Reading a YceI-like strand face with a nanobody

Some protein surfaces ask one thing of a binder; this one asks several at once. The target is a lipid/polyisoprenoid-binding YceI-like domain protein from the Bacteroidota/Chlorobiota group. Its strands put polar Q35 and acidic E39 and D46 beside oily V48 and V50, while K81, D85, R161 and K168 add charge around them. A binder must bury grease without stranding charge.

The complexes here are modelled, and every ranking comes from computed interface predictions, not from measured binding.

The target sequence is: MKVKFWKTIVLLMFFSAFTFAQTTFSSNASDTRNQATFESNAPLEDIVGVSNKLNSNITLNLNDITSSPKGNVKVELGAMKTGIDLRDQHLRSANWLNTEKYPHAEFELTEISDASSKNLSDTKPVKATAKGKLSIHGVTKEISAPVELTYYKETDQTKARVAGNLLKVSAGFTIKLSDYKISIPSMVAGKVDETIKVSVNFIASDSK
The starting nanobody is: EVQLVESGGGLVQAGGSLRLSCVASGITKLSHTLAWYRQPPGNERDWVATIVRGVIVYADSVKGRFTVSRDNAKNTLYLQMNSLEPEDTATYYCWDNKDFIWGQGTLVTVSS

This is the structural model for those sequences.
């Protein structure tokens, strides 16, 4: 009797261990409060580009964010603005981003490591390292970026942002334009930095 | 958590001007990247402008009419709104890239 009961409990616990508690959070490019920026700081000029067209889909185990994380973040580069219309046209052109052929910057999440906490508790920020594949201008590179993740349980206050439980994501990293086969024309030498600071900030919801 | 407080909203006639302020509470410094957003009645929140350090990028709908500035000594972000139109009627929110939690906002009503 006791041995049969023990074997039954172990089997139930074992089957429960194979059903990971994963939560999927998404955001839509229609939510213009989500933003990606790039910053070029060169001797002759500082340039900022802004895209408010960001789609995201992030799947995490809230009890261990390092366990099989998945995600995709897409930023529309054709919507990028720098404050000068002619410069925006040049950025979209074949000499730069070639957004007709390569309309998105895309990040595919493959790993979360170095987390300050494995679990995402309501309102408690977690710092970690996000690893994944960044695709820009037809070139894919593996990158690592520091990220901050904060989980919010839905309240009346958070519903003013968007319905559902929320994942707030902040990430920053640098890229080199040459790594993505983007050459700086001699005509703008000293006005565009080869090294670009990238910032991505969004809120995704588990409500669908 | 950065607490942001928007102020300076009110009722103004079309063609008028208004200046909004955004202050971070306590000793928290505003980040290098800040933005203004607005939510028209019954609609989604829309991006208005972003400032990164000293470089400002505007949405097309406000370009040439609105001016963003910051005063680091007062830890304050400003939105100067000129040539206001009834379509500018909205609750205006400031945003710091370190914090997405909305404050109360400040209501701007533009009458024709």
């Amino acid at each position: 009797m006791k041995v049969k009961f023990w074997k039954t409990i172990v089997l139930l616990m074992f089957f429960s261990a194979f059903t990971f508690a994963q939560t999927t959070f998404s955001s839509n490019a229609s939510d213009t409060r989500n933003q990606a920026t790039f910053e070029s700081n060169a001797p002759l000029e500082d340039i900022v580009g802004v895209s408010n067209k960001l789609n995201s889909n992030i799947t995490l185990n809230l009890n261990d964010i390092t366990s099989s994380p998945k995600g995709n973040v897409k930023v529309e580069l054709g919507a990028m603005k720098t404050g000068i219309d002619l410069r925006d046209q040049h950025l979209r052109s074949a000499n730069w981003l070639n957004t007709e052929k390569y309309p998105h910057a895309e990040f595919e999440l493959t790993e979360i490591s170095d987390a300050s906490s494995k679990n995402l508790s309501d309102t408690k920020p977690v710092k970690a390292t996000a690893k994944g594949k960044l695709s820009i201008h037809g070139v894919t590179k593996e990158i690592s970026a520091p990220v901050e993740l904060t989980y919010y349980k839905e309240t009346d206050q958070t519903k003013a942002r968007v319905a559902g439980n929320l994942l707030k994501v902040s990430a920053g990293f640098t890229i080199k334009l040459s790594d993505y086969k983007i050459s700086i024309p001699s005509m703008v030498a000293g006005k565009v930095d080869e090294t670009i600071k990238v910032s991505v900030n969004f809120i995704a919801s588990d409500s669908k | 958590e950065v607490q942001l407080v928007e102020s300076g909203g009110g009722l103004v006639q079309a063609g008028g001007s208004l200046r909004l302020s955004c202050v971070a509470s306590g000793i928290t410094k505003l980040s290098h990247t800040l933005a203004w957003y607005r939510q028209p009645p019954g609609n989604e929140r829309d991006w208005v402008a972003t400032i990164v350090r000293g470089v400002i990028v505007y949405a097309d709908s406000v370009k040439g009419r609105f001016t963003v500035s910051r005063d680091n000594a007062k830890n304050t972000l400003y939105l100067q709104m000129n040539s206001l139109e009834p379509e500018d009627t909205a609750t205006y929110y400031c945003w710091d890239n370190k914090d997405f939690i909305w404050g109360q906002g400040t209501l701007v009503t533009v009458s024709s």

Numbering simply counts along each chain. In the starting model, the nanobody's second binding loop (CDR2) lies over the strands: T50 hydrogen-bonds to target Q35, V52, V55 and V57 cover the valines, and R53 forms a salt bridge with E39. In the third loop (CDR3), W95 packs against N201 and F100 against K168 and I203. Framework residues D60 and K63 pair with K81 and D85.

Problem: What happens when V57M and Y58G change the end of CDR2 while F100Y adds a hydroxyl in CDR3?

Solution: The variant ranks far worse, and the parent stays. V57 had covered V48, V50, K81 and T82, Y58 had only grazed K81, and F100 had packed on K168 and I203. The new model has no reliable placement, so its contacts can't say which mutation hurts.

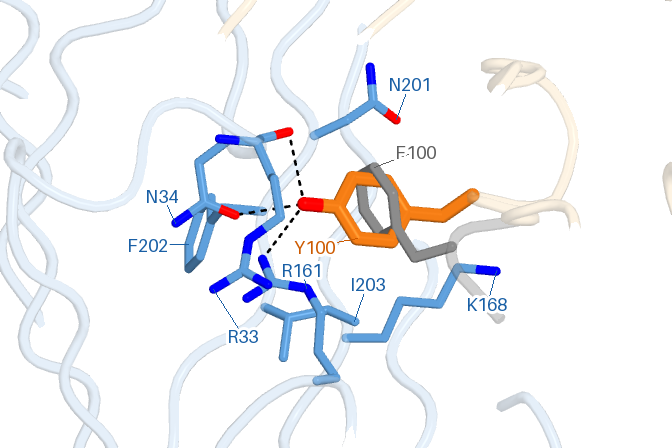
F100Y in close-up, with the old side chain gray, the new one orange and target residues including R33, K168 and I203 blue. Only one of the repeated predictions is pictured each time, with dashes for its possible hydrogen bonds; a bond that most other predictions lack is treated as absent in the text.

Problem: Does the result change if Y58 is left alone, with only V57M and F100Y?

Solution: No, this variant also ranks far worse than the parent, which is kept. Restoring Y58 is not enough to rescue the pair. Again the pose is too uncertain to interpret, leaving V57M, F100Y or their combination as suspects.

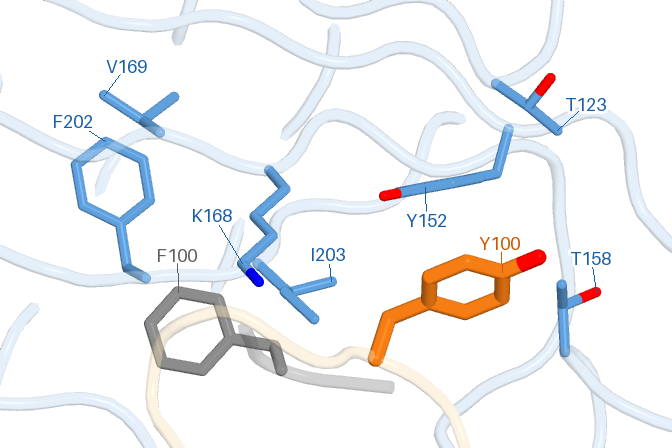
F100Y in close-up, with target residues including Y152, K168 and I203.

Problem: What if V57 stays, and F100Y is paired with Y58L, an oily side chain in place of an aromatic one?

Solution: It ranks level with the parent, which is retained. Y100 still packs on K168 and I203 and now reaches N201 and F202; L58 finds no lasting contact, and K63 gains a hydrogen bond to the backbone of G83. F100Y is evidently tolerable here, which shifts suspicion towards V57M, alone or in combination.

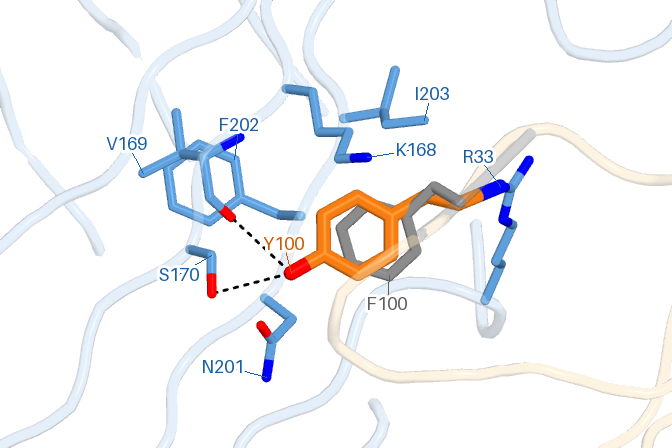
F100Y in close-up, with target residues including K168, N201, F202 and I203.

Problem: Can CDR2 take V55T, a more polar side chain of similar size, together with V57M, a longer and more flexible one?

Solution: In silico the variant underperforms by a wide margin, so the parent remains. V55 had packed on D46 and V48, next to the patch under V57. No dependable pose emerges. Poorer cover of the valines is a plausible cause, but the two mutations can't be separated.

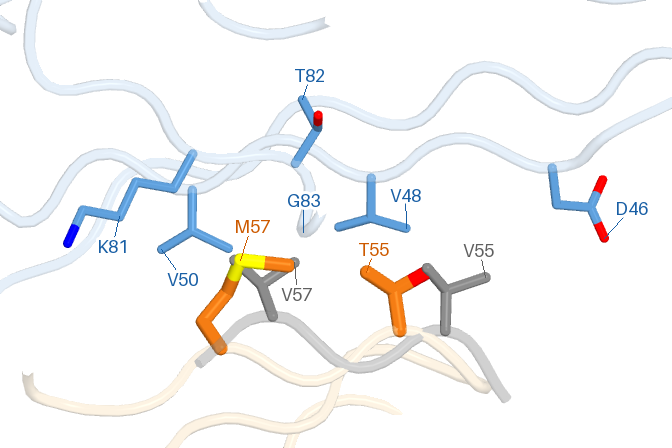
V55T and V57M in close-up, with target residues including D46, V48, V50 and K81.

Problem: How does the interface respond to V52S and Y58N in CDR2, plus I101P in CDR3?

Solution: It is predicted to bind far more weakly, and the parent is unchanged. V52 had packed on V48, while Y58 and I101 had made only slight contact with K81 and Q157. Small, polar serine probably covers a valine less well, though the unsettled pose leaves the blame shared.

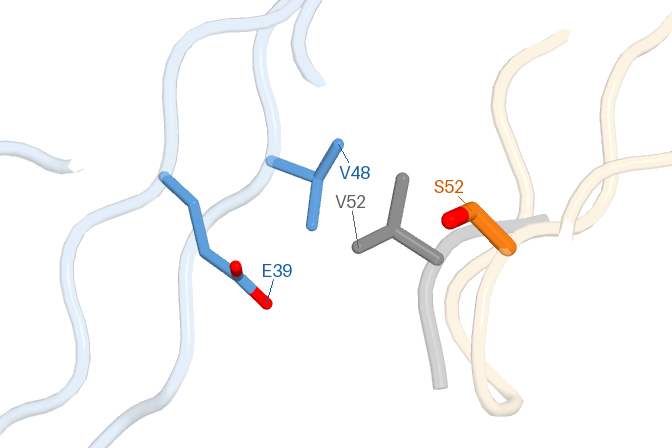
V52S in close-up, with target residues E39 and V48.

Problem: Would R53K, which keeps the positive charge, work alongside Y58G and the rigid N97P in CDR3?

Solution: This variant ranks better and becomes the new parent. K53 gives up the salt bridge with E39 for light contact with E39, N41 and D46, but H32 now hydrogen-bonds to E39. P97 packs on N201, and its backbone bonds to K168. That firmer CDR3 contact may help; the three mutations' shares remain unknown.

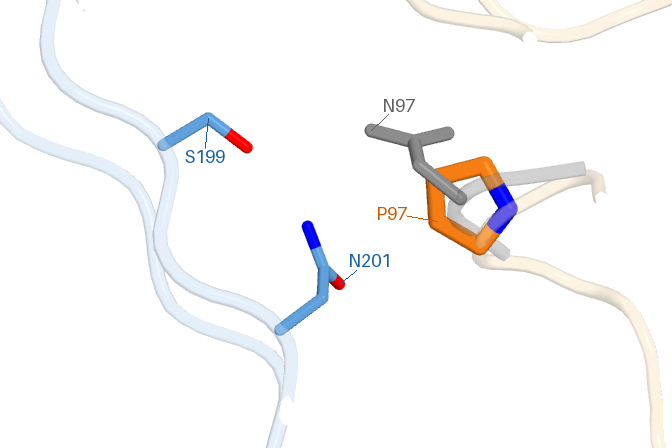
N97P in close-up, with target residues S199 and N201.

Problem: Can CDR3 accept P97D, F100L and I101S together, adding an acid and removing an aromatic ring?

Solution: The result is far worse, so the parent is kept. D97 loses the backbone bond to K168 and the packing on N201, and the R45 backbone bond to T32 disappears too. L100 keeps Y152, which F100 touched in this parent, and adds I203. The lost hydrogen bonds may outweigh that gain.

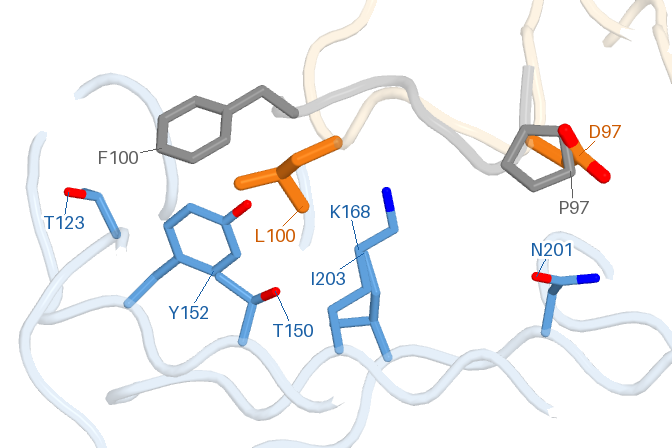
P97D and F100L in close-up, with target residues including Y152, K168, N201 and I203.

Problem: What do two tyrosines do in CDR3, through W95Y and F100Y?

Solution: They outperform the parent in silico and are carried forward. Y95 swaps packing on N201 for a light touch on R33, while Y100 keeps Y152 and adds K168 and I203. Y37 and R45 lose hydrogen bonds around T32, R33 and Q35, so the gain has a cost. A ring with a polar edge plausibly suits the mixed patch near position 100.

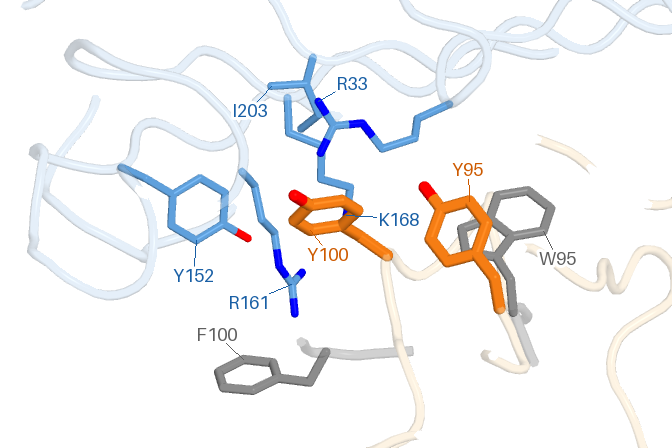
W95Y and F100Y in close-up, with the old binder laid onto the new pose and target residues including R33, Y152, K168 and I203.

Problem: Does the site welcome V52I, Y95F and Y100R, which add bulk, remove a hydroxyl and bring in a positive charge?

Solution: Far from it: the variant ranks far worse and the parent stands. Y100 had packed on Y152, K168 and I203, so an arginine there would probably face repulsion from K168. The pose is not trustworthy enough to confirm this or to judge V52I and Y95F.

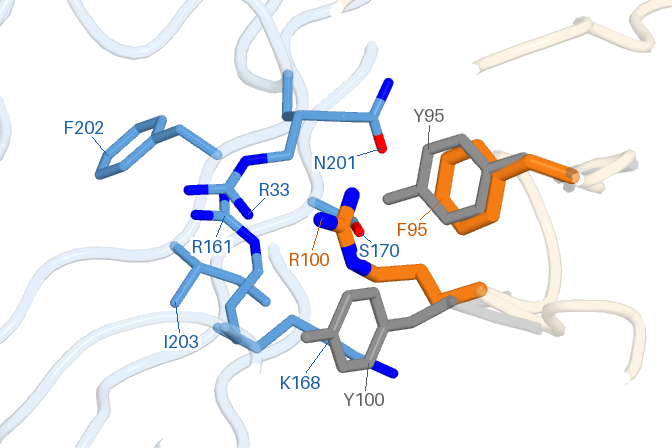
Y95F and Y100R in close-up, with target residues including R33, R161, K168 and I203.

Problem: How does V52I fare with two asparagines, T33N in CDR1 and T50N in CDR2?

Solution: The combination ranks better and becomes the parent. N50 keeps the hydrogen bond to Q35 and the packing on V50. I52 holds E39 and V48 and adds T37, while N33 brushes T37. The larger oily side chain at 52 probably covers more of the strand, although Y100 loses Y152 and no single mutation is isolated.

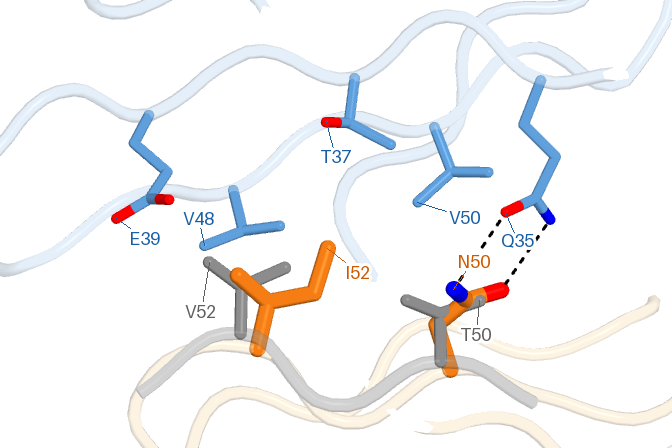
T50N and V52I in close-up, with target residues Q35, T37, E39, V48 and V50.

Problem: Is CDR3 helped by Y95E, K98R and Y100L?

Solution: It ranks worse, leaving the parent in place. E95 loses the light contact with R33, and L100 trades K168 for Y152 and R161 while keeping I203. R98 even gains a backbone bond to K168 and packing on N201. The contacts therefore don't explain the drop.

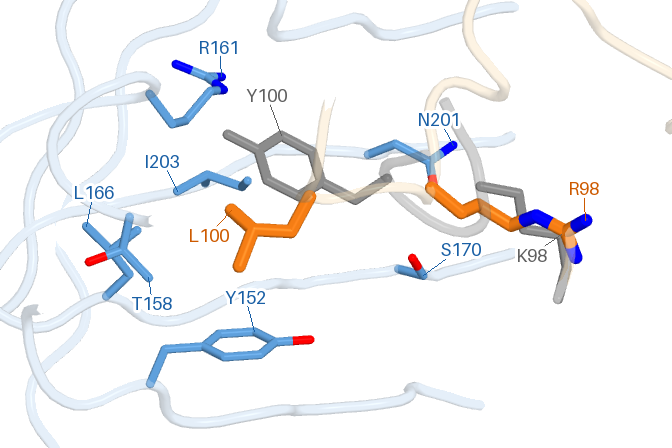
K98R and Y100L in close-up, with target residues including Y152, R161, N201 and I203.

Problem: Would V57I, Y95W and P97N improve the fit through two larger side chains and a polar one?

Solution: The variant is predicted to bind more weakly, so the parent holds. I57 keeps all of V57's contacts and adds G49, W95 packs on R33, and K53 forms a salt bridge with E39. Yet W47 and N50 both lose V50, and H32 no longer packs on E39. That lost packing may cost more than the additions bring.

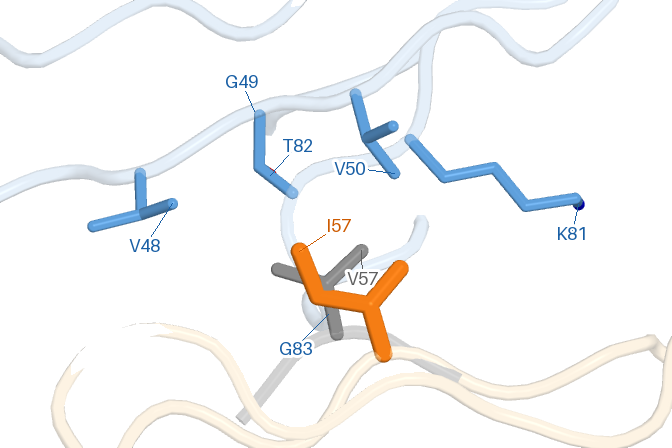
V57I in close-up, with target residues including V48, G49, V50 and K81.

Problem: What follows from V57M combined with D99A, which removes an acid from CDR3?

Solution: It ranks worse, and the parent is kept. M57 covers V57's old patch plus G49, but A99 loses a slight contact with oppositely charged K168. Elsewhere, H32 and I52 stop packing on E39, and V55 leaves D46. These losses fit the lower rank without settling which mutation causes it.

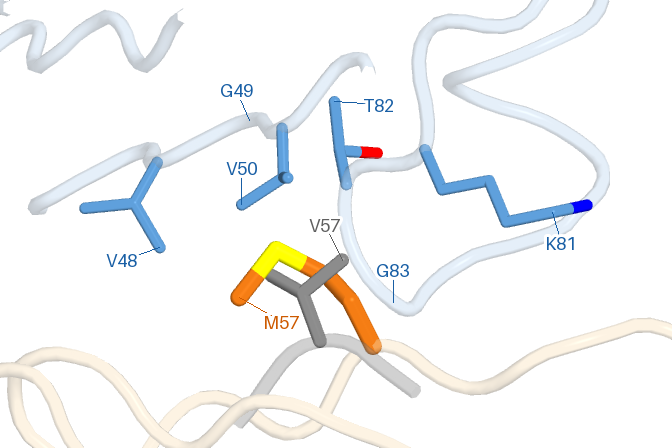
V57M in close-up, with target residues including V48, G49, V50 and K81.

Problem: Can N50Q, I52V and P97G hold the same strands with a longer amide, a smaller oily group and a flexible glycine?

Solution: They rank far worse, so the parent survives. Q50 keeps the bond to Q35 but loses V50; V52 keeps V48 but loses T37 and E39; G97 touches nothing steadily. K53 gains a salt bridge with E39, but H32 and Y37 lose hydrogen bonds. Thinner cover of the strands is the likeliest reading.

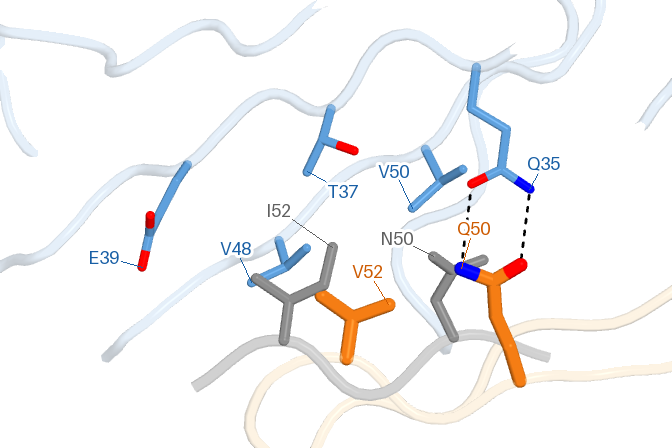
N50Q and I52V in close-up, with target residues Q35, T37, E39, V48 and V50.

Problem: How do V55T and V57M behave together in this parent, which differs from the one that first carried them?

Solution: They come out about even, so the parent is not replaced. T55 keeps V48 but drops D46, and M57 adds G49 to V57's contacts. P97 now packs on Q35, and Y100 bonds to the backbone of V169, while N50 and I52 lose some packing. Gains and losses may roughly cancel, and the same pair clearly depends on its surroundings.

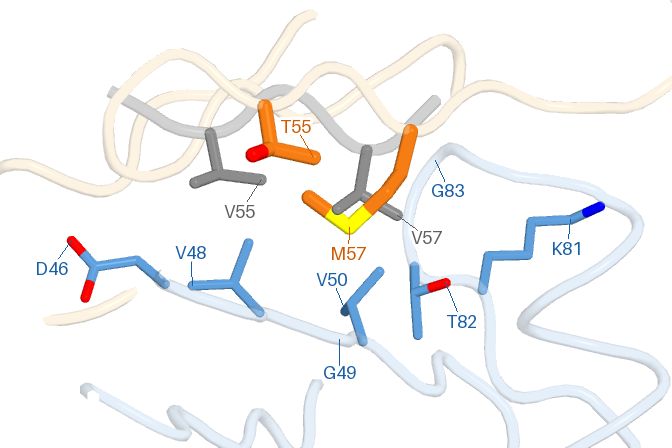
V55T and V57M in close-up, with target residues including D46, V48, V50 and K81.

The best design is therefore the parent carrying R53K, Y58G, N97P, W95Y, F100Y, T33N, T50N and V52I. It ranks far better than the start, with a confident predicted interface.

The final nanobody is: EVQLVESGGGLVQAGGSLRLSCVASGITKLSHNLAWYRQPPGNERDWVANIIKGVIVGADSVKGRFTVSRDNAKNTLYLQMNSLEPEDTATYYCYDPKDYIWGQGTLVTVSS

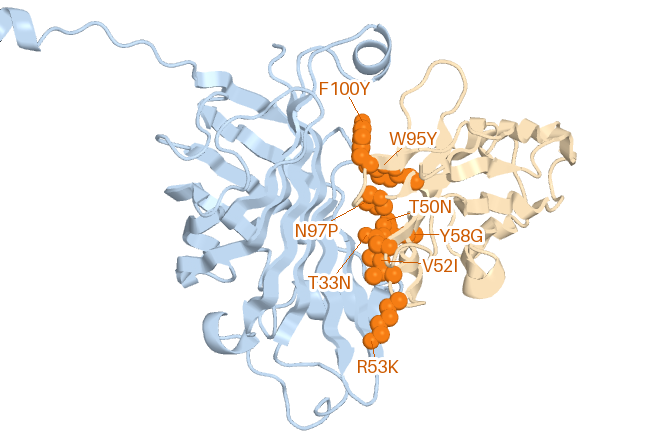
The whole final complex, with the target pale blue, the binder pale orange and the side chains that differ from the start shown as orange spheres.

What does this target want from a binder? The predictions favor a compact, oily CDR2 over V48 and V50. Valine at 57 is never improved upon: methionine ranges from level to far worse, and isoleucine ranks worse in company. Isoleucine at 52 suits the final background, though it also appears in a failed combination. At 50, a short polar side chain that reaches Q35 while packing on V50 looks best.

Charge should be matched: K53 with the target's D46, D60 with K81, K63 with D85, and H32 hydrogen-bonding to E39. In CDR3, tyrosine at 100 is a sound choice beside K168 and I203, while leucine and arginine appear only in losing combinations. Proline at 97 and tyrosine at 95 are favored too, but always alongside other changes. The things to avoid are thin cover over the valines and added positive charge near K168, the latter a caution rather than a rule.